Researcher: The surface this nanobody covers is a largely acidic patch of loops and helices on a DinB family protein from an Armatimonadota bacterium. Both chains are numbered sequentially.

Target: MTLPLPACLYLVNSLDNTPAALTALLSPLPTNDPIWDTSPDPDRFPLREIVAHLADWEDVWRERLERTLIEDNPLIPRPDINQRAEKQGYADADPQESLAHFQERRVRLTTWLRSLPTDAWSRPARFDRMGDLTMDGLVALALAHDSYHVRQISEWLAAD

Starting nanobody: QVQLVESGGGSAQPGGSLRLSCAVSGSIDRILYMGWFRQAPGKQRELVARIKVGSGYPNYADSVKGRFTISRDNGWNTVYLQSNSLKPEDSAVYYCNVIAYDAEKRLRLRYWGQGTQVTVSS

In silico complex, binder last:
């Protein structure tokens, strides 16, 4: 059962909150501050790479949603996050550039989502390891992904 | 205290080969990545190749894929760049780069070599 359109738009409004949350947490930090390379252990992304990951995943979410809109019940694979991090050069990312890319891409994404017809929200996809979802469920997963990383950023900052 | 010593640079003909090496010495905690950047005159420094320590997963710039191979020697903290099928556009100063984790500071630290010149005849 797909959410009614007002509830779908409420999810989209929530996606718009993420850039503001990131700006509030991160804009006080100077670009060359060591805090960007802070991590609780060697295997966890530091702040620099968390923000690069968020920016990069905008392309991943956009592709997933576009395939769901265009294709008939597509199988959407899970990218290898570590391989993608190395290919996309997260370790070398400028955090301010990453944040700006995230903000720009998110505005384009939510503008596009608001333009969709009501019946787009019920289009199905098979999301690897998450099961069968519709467009509204994929948008909810994007929001959940945002929430995870906002919490992660808050934790890295508090440990300092 | 930490030193990155590059070697293997020099001159080559087009289509030739050079093997760069970078030895890491000094007190360094956990190395996460070892790699090579290059900078030609008037250009920005660009990544050439990087290898993740542990997994050994390499990443290459598109301009060198299929021609360059990065590898490392686990026992010696040394990274190599085998540079085959060299072109004049490969001419640059090549810099070794290491990213390591400092557990006391909970920070990733970056180390750079002094650079080694590679010149390919035009």
């Amino acid at each position: 059962m797909t959410l009614p359109l007002p509830a779908c738009l409420y999810l989209v409004n929530s996606l718009d909150n993420t850039p503001a949350a990131l700006t509030a947490l991160l804009s006080p930090l100077p670009t060359n501050d060591p805090i960007w390379d802070t991590s609780p252990d060697p295997d966890r992304f530091p702040l620099r790479e968390i923000v690069a990951h968020l920016a990069d995943w905008e392309d991943v979410w956009r592709e997933r949603l576009e395939r769901t809109l265009i294709e008939d019940n597509p199988l959407i694979p899970r990218p290898d996050i570590n391989q993608r991090a190395e290919k996309q050069g997260y370790a070398d990312a400028d955090p301010q550039e990453s944040l700006a890319h995230f903000q720009e891409r998110r505005v384009r994404l939510t503008t596009w989502l608001r333009s969709l017809p009501t019946d787009a929200w019920s289009r199905p996809a098979r999301f690897d390891r998450m099961g069968d979802l519709t467009m509204d469920g994929l948008v909810a997963l994007a929001l959940a992904h945002d929430s995870y990383h906002v919490r992660q950023i808050s934790e890295w900052l508090a440990a300092d | 205290q930490v030193q990155l010593v590059e070697s293997g640079g020099g001159s080559a003909q087009p289509g030739g080969s050079l093997r760069l090496s970078c030895a890491v010495s000094g007190s360094i905690d956990r190395i996460l990545y070892m790699g090579w950047f290059r900078q030609a005159p008037g250009k920005q420094r660009e990544l050439v190749a990087r290898i993740k320590v542990g997994s050994g997963y390499p990443n290459y710039a598109d301009s060198v894929k299929g021609r360059f191979t990065i590898s490392r020697d686990n026992g010696w903290n040394t990274v190599y760049l085998q540079s085959n099928s060299l072109k004049p556009e490969d001419s640059a100063v090549y810099y070794c780069n290491v990213i390591a984790y400092d557990a006391e500071k909970r920070l990733r630290l970056r180390y750079w070599g002094q650079g080694t010149q590679v010149t390919v005849s035009s």

Modeller: Its CDR3 lies along the target's P34 to P46 stretch, while CDR2 meets Q83, E86 and D92. Every structure and change in binding here is computed, not measured.

Researcher: The first step is Y101K+R108Y. In CDR3, Y101 hydrogen-bonds to the target's S39 backbone and rests on D41 and P42. R108 bonds to the backbone of D37, P42 and R44, touches P46 and forms a salt bridge with E49. What is the predicted consequence?

Modeller: Greatly reduced binding, with no reliable pose. Two well-connected side chains change together, so the blame can't be divided.

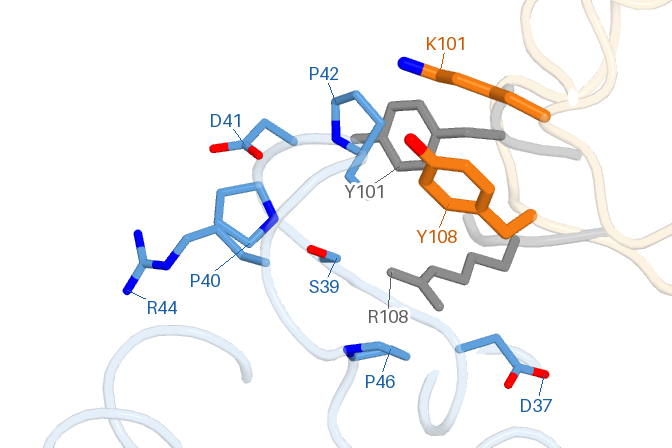
Y101K+R108Y overlaid on the earlier pose near target D37, S39 and P42, with old side chains gray, new ones orange and target residues blue. Throughout, dashed lines are the polar contacts of just the one model drawn; some don't hold up in repeat predictions, and the text doesn't count them.

Researcher: What happens with I99P+L107V? In CDR3, I99 grazes the target's A91, and L107 sits against P34 and T38.

Modeller: Predicted binding gets much weaker, and the placement is uncertain. Proline may distort the loop, or valine may be too short.

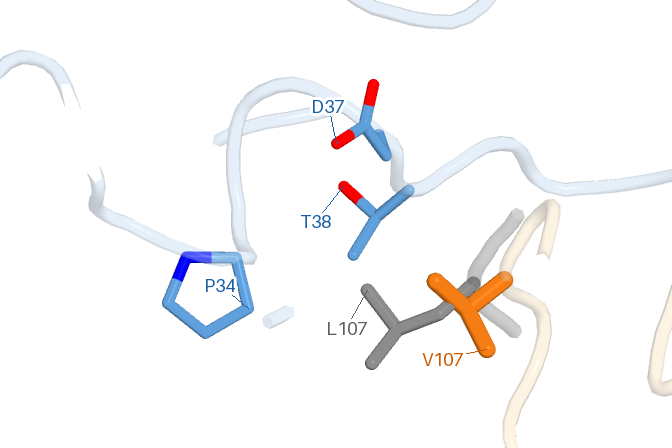
L107V beside target P34, D37 and T38.

Researcher: Does L107R+R108P, replacing that leucine and the arginine that bridges to E49, make a weaker binder?

Modeller: Yes, far weaker in prediction, with no dependable pose. Proline lacks a backbone NH, which could disrupt the pairing with target D37, though L107R may also contribute.

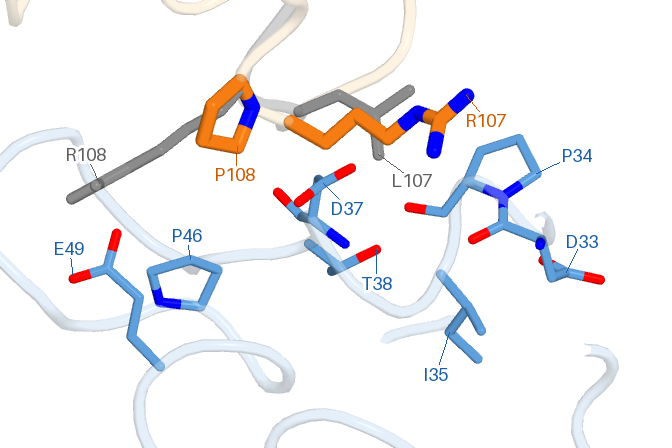
L107R+R108P overlaid on the earlier pose near target P34, D37, T38 and E49.

Researcher: L32 in CDR1 only brushes the target's P42. Does L32P outperform the baseline?

Modeller: No, it is predicted to underperform badly, without a settled pose. So faint a contact doesn't explain that; proline perhaps upsets the loop's shape.

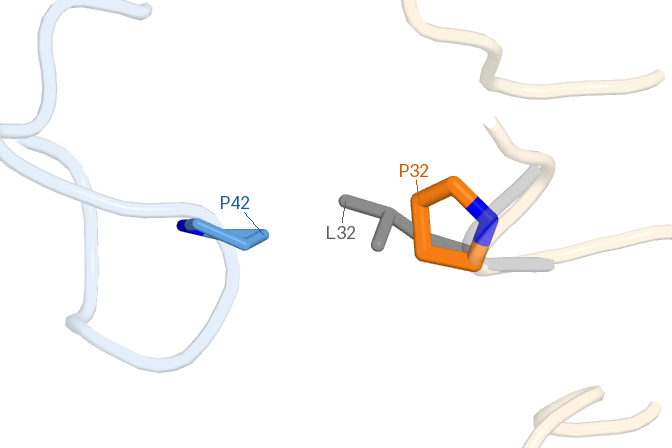
L32P overlaid on the earlier pose near target P42.

Researcher: Summarise R108Y alone, replacing the arginine that reaches target P42, R44 and E49.

Modeller: Sharply reduced predicted binding and no trustworthy pose, so this mutation does harm even without Y101K. Tyrosine's long, rigid side chain may fit poorly here.

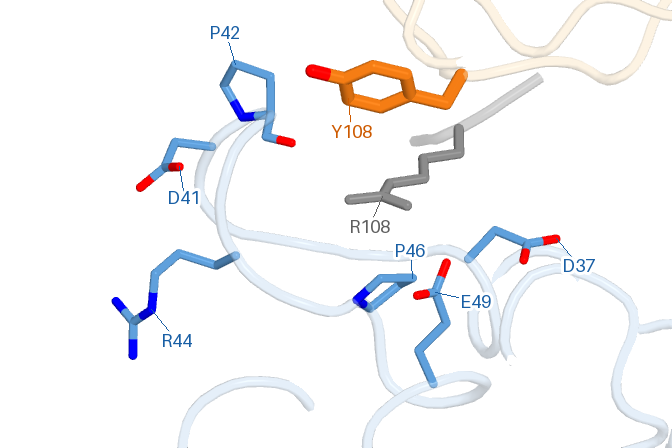
R108Y overlaid on the earlier pose near target D37, P46 and E49.

Researcher: What about Y33K+Y101S? Y33 in CDR1 leans on the target's E86, and Y101 covers D41 and P42.

Modeller: Modelled binding falls steeply, and no clear pose emerges. Serine probably can't replace the ring's surface, but Y33K confounds that reading.

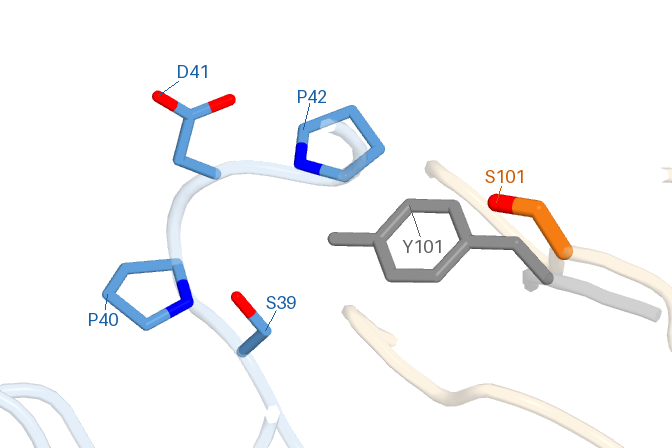
Y101S beside target S39 to P42.

Researcher: Is L107F a weaker binder, with phenylalanine replacing the leucine on target P34 and T38?

Modeller: Yes, it is predicted to be weaker. The ring rests on D37 instead of those two, suggesting that a branched aliphatic side chain fits better.

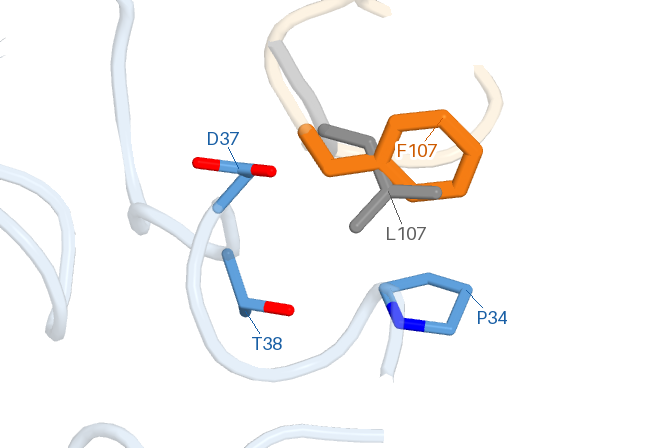
L107F beside target P34, D37 and T38.

Researcher: Does R108H beat the baseline? It again replaces the arginine paired with target E49.

Modeller: Yes, it is predicted to outperform, and becomes the baseline. H108 keeps the D37 backbone bond and the P46 contact, while the binder's Y101 gains packing on S39. The salt bridge and the bonds to P42 and R44 go, so they appear dispensable. A compact ring may settle where tyrosine cannot.

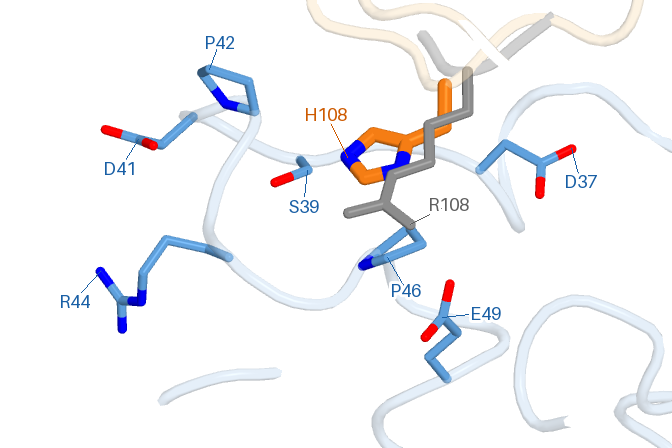
R108H among target D37, S39, P46 and E49.

Researcher: Summarise Y101Q+L107F. Y101 now bonds to the target's backbone at S39, P40 and D41, and L107 still touches P34 and T38.

Modeller: Heavily reduced predicted binding, with no credible pose. L107F was already unfavorable, and losing the tyrosine plausibly compounds it.

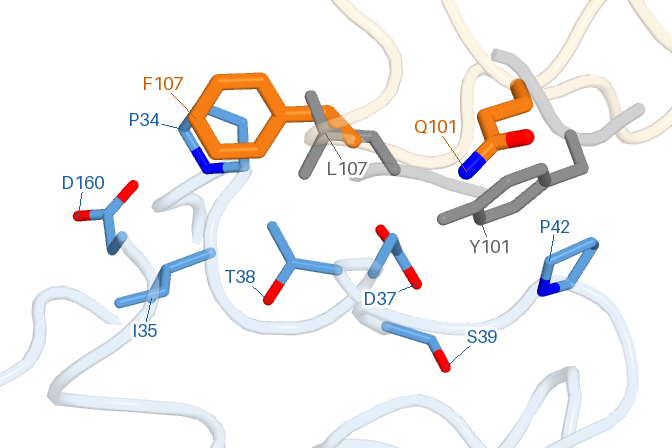
Y101Q+L107F near target P34, T38, S39 and P42.

Researcher: What happens with Y33R+L107I? In this baseline Y33 only skims target E49, E86 and A91, while L107 lies on P34 and T38.

Modeller: Predicted binding improves, and both mutations carry forward. R33 forms salt bridges with E49 and E86 and packs against E86 and A91; I107 contacts P34 and D37. A positive charge between two glutamates is an attractive explanation, but neither mutation is isolated.

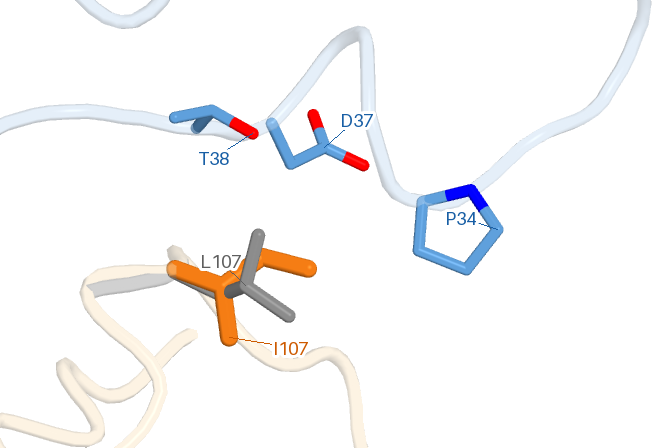
L107I beside target P34, D37 and T38.

Researcher: A100 in CDR3 has no lasting contact with the target. Does A100G weaken binding?

Modeller: Not weaker, just about equivalent in prediction. Glycine makes no stable contact either, so the methyl group seems to matter little. The baseline stays.

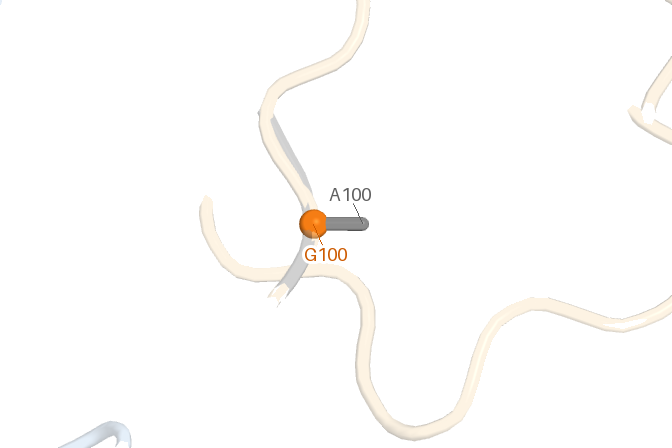
A100G, with no target residue close enough to show.

Researcher: Does R30L+I107G outperform the baseline? R30 in CDR1 touches target P42 and pairs with D43, and I107 rests on P34 and D37.

Modeller: No, its predicted binding is far poorer. L30 loses hold of the target, and G107 merely grazes D37, T38 and S39. Losing the salt bridge, the packing or both could be responsible.

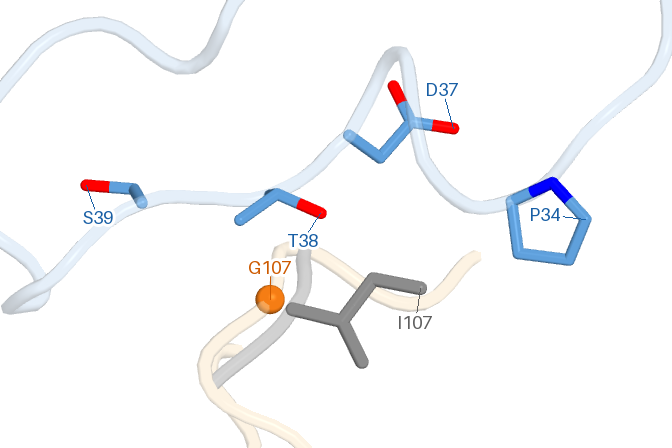
I107G near target P34, D37, T38 and S39.

Researcher: Summarise R33T+I107F, replacing the arginine between target E49 and E86 and the isoleucine on P34 and D37.

Modeller: Much reduced predicted binding. T33 makes no persistent contact, while F107 lies on P34 and T38. The binder's Y57 leaves E86, though its F37 gains D92 and its R106 bonds to T38. The lost salt bridges probably matter, but phenylalanine at 107 was also unfavorable alone.

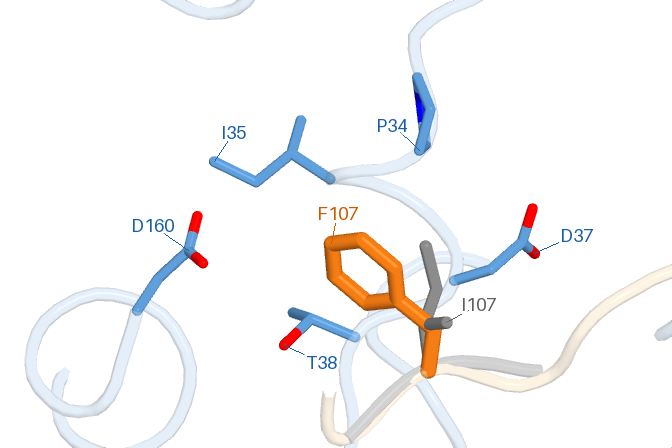
I107F beside target P34, D37 and T38.

Researcher: R50 in CDR2 forms a salt bridge with the target's D92. What happens with R50Y?

Modeller: Predicted binding gets much weaker. Y50 bonds to the E86 backbone, and the binder's R33 abandons E49, E86 and A91 for D92. Its K52 pairs with E86 and its F37 touches D92, apparently without compensating. R50 may satisfy D92 and so leave R33 free for the glutamates.

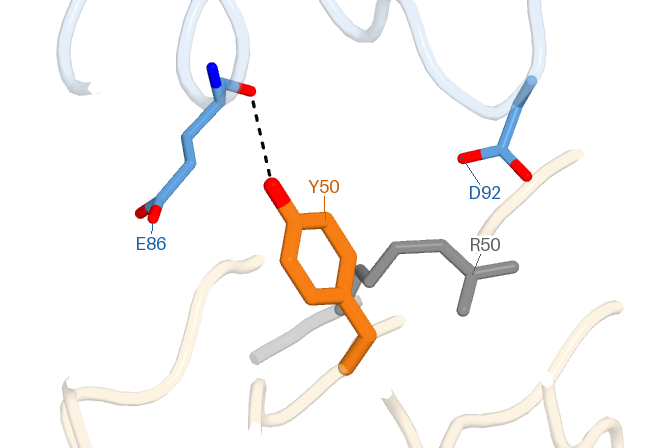
R50Y near target E86 and D92.

Researcher: Does L32I+R106D make a weaker binder? L32 hardly meets target P42, and R106 in CDR3 pairs backbone to backbone with S39.

Modeller: Yes, much weaker as modelled, with no convincing pose. The acidic surface may repel aspartate, although L32I could also disturb CDR1.

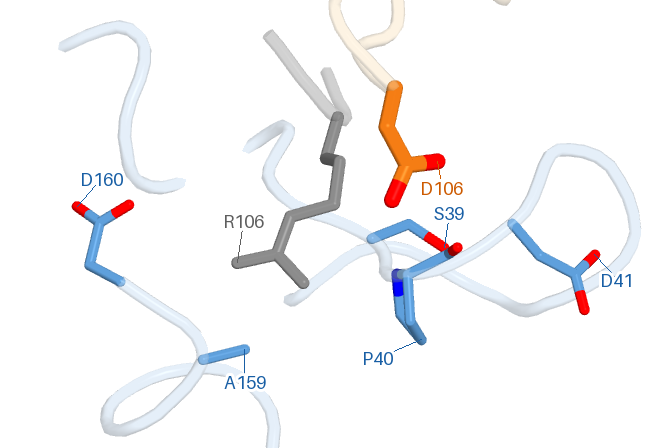
R106D overlaid on the earlier pose near target S39, D41 and D160.

Researcher: Does R30K+Y101I outperform the baseline? R30 pairs with target D43, and Y101 lines S39 to P42.

Modeller: No, it is predicted to fall far short, with its pose unresolved. Lysine keeps the charge, so I suspect the tyrosine's loss, without being able to separate the two.

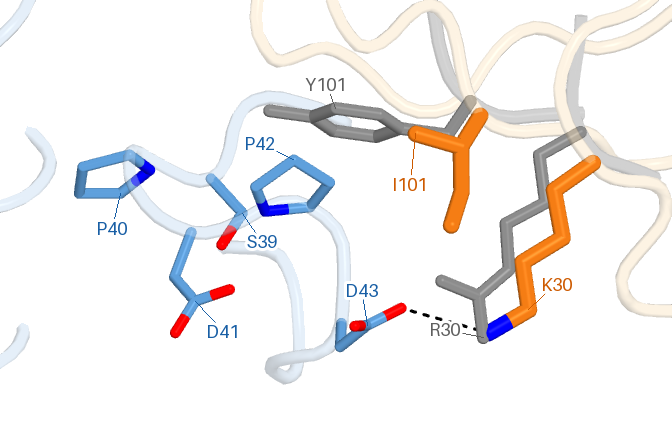
R30K+Y101I overlaid on the earlier pose near target S39 to D43.

Researcher: Summarise P58L+A103Y. Neither P58 in CDR2 nor A103 in CDR3 keeps a contact with the target.

Modeller: Enhanced predicted binding, and both mutations are kept. Y103 packs on P42, while L58 stays out of contact. The binder's Y57 gains K87, H108 bonds to S39, and I107 trades P34 for T38; Y101 loses its S39 packing. Aromatic rings stack well on proline, which may help, but L58 could act indirectly by reshaping CDR2.

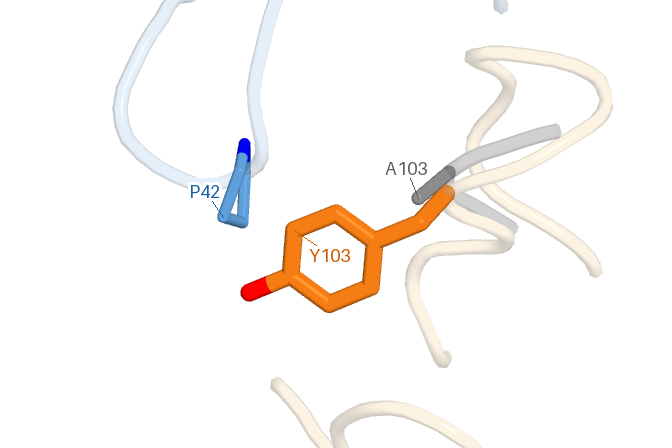
A103Y beside target P42.

Researcher: Where does that leave the design?

Modeller: The best overall carries Y33R+P58L+A103Y+L107I+R108H. It is predicted to bind far better than the start, with a confidently modelled interface.

Final nanobody: QVQLVESGGGSAQPGGSLRLSCAVSGSIDRILRMGWFRQAPGKQRELVARIKVGSGYLNYADSVKGRFTISRDNGWNTVYLQSNSLKPEDSAVYYCNVIAYDYEKRIHLRYWGQGTQVTVSS

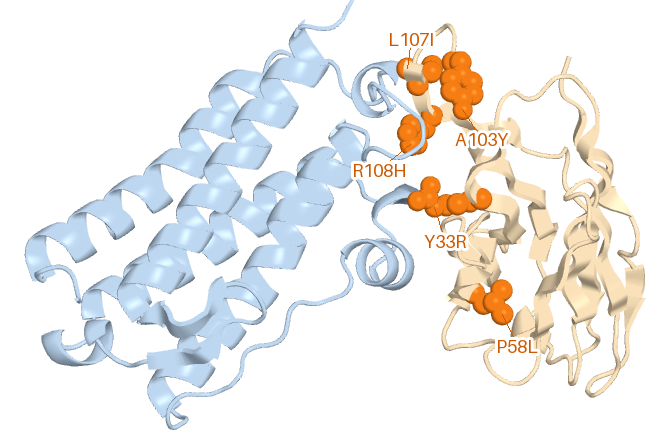
The whole final complex, target pale blue and binder pale orange, with side chains that differ from the start as orange spheres.

Researcher: So what does this target want from a binder?

Modeller: The predictions favor a CDR3 that pairs its backbone with target D37 and S39 through binder positions 108 and 106. They favor compact histidine at 108, isoleucine or leucine at 107, and tyrosines at 101 and 103 against P42, although the evidence for those tyrosines comes from paired mutations.

Around that loop they favor arginines facing the target's acids: R30 at D43, R33 at E49 and E86, and R50 and R110 at D92, with R50 the most directly supported. The binder's K52, Y57 and N59 also meet E86 but are never varied.

They argue against tyrosine at 50 or 108, phenylalanine at 107 and proline at 32. Less certainly, they discourage proline at 99 or 108, glycine at 107, an acid at 106 and giving up the ring at 101.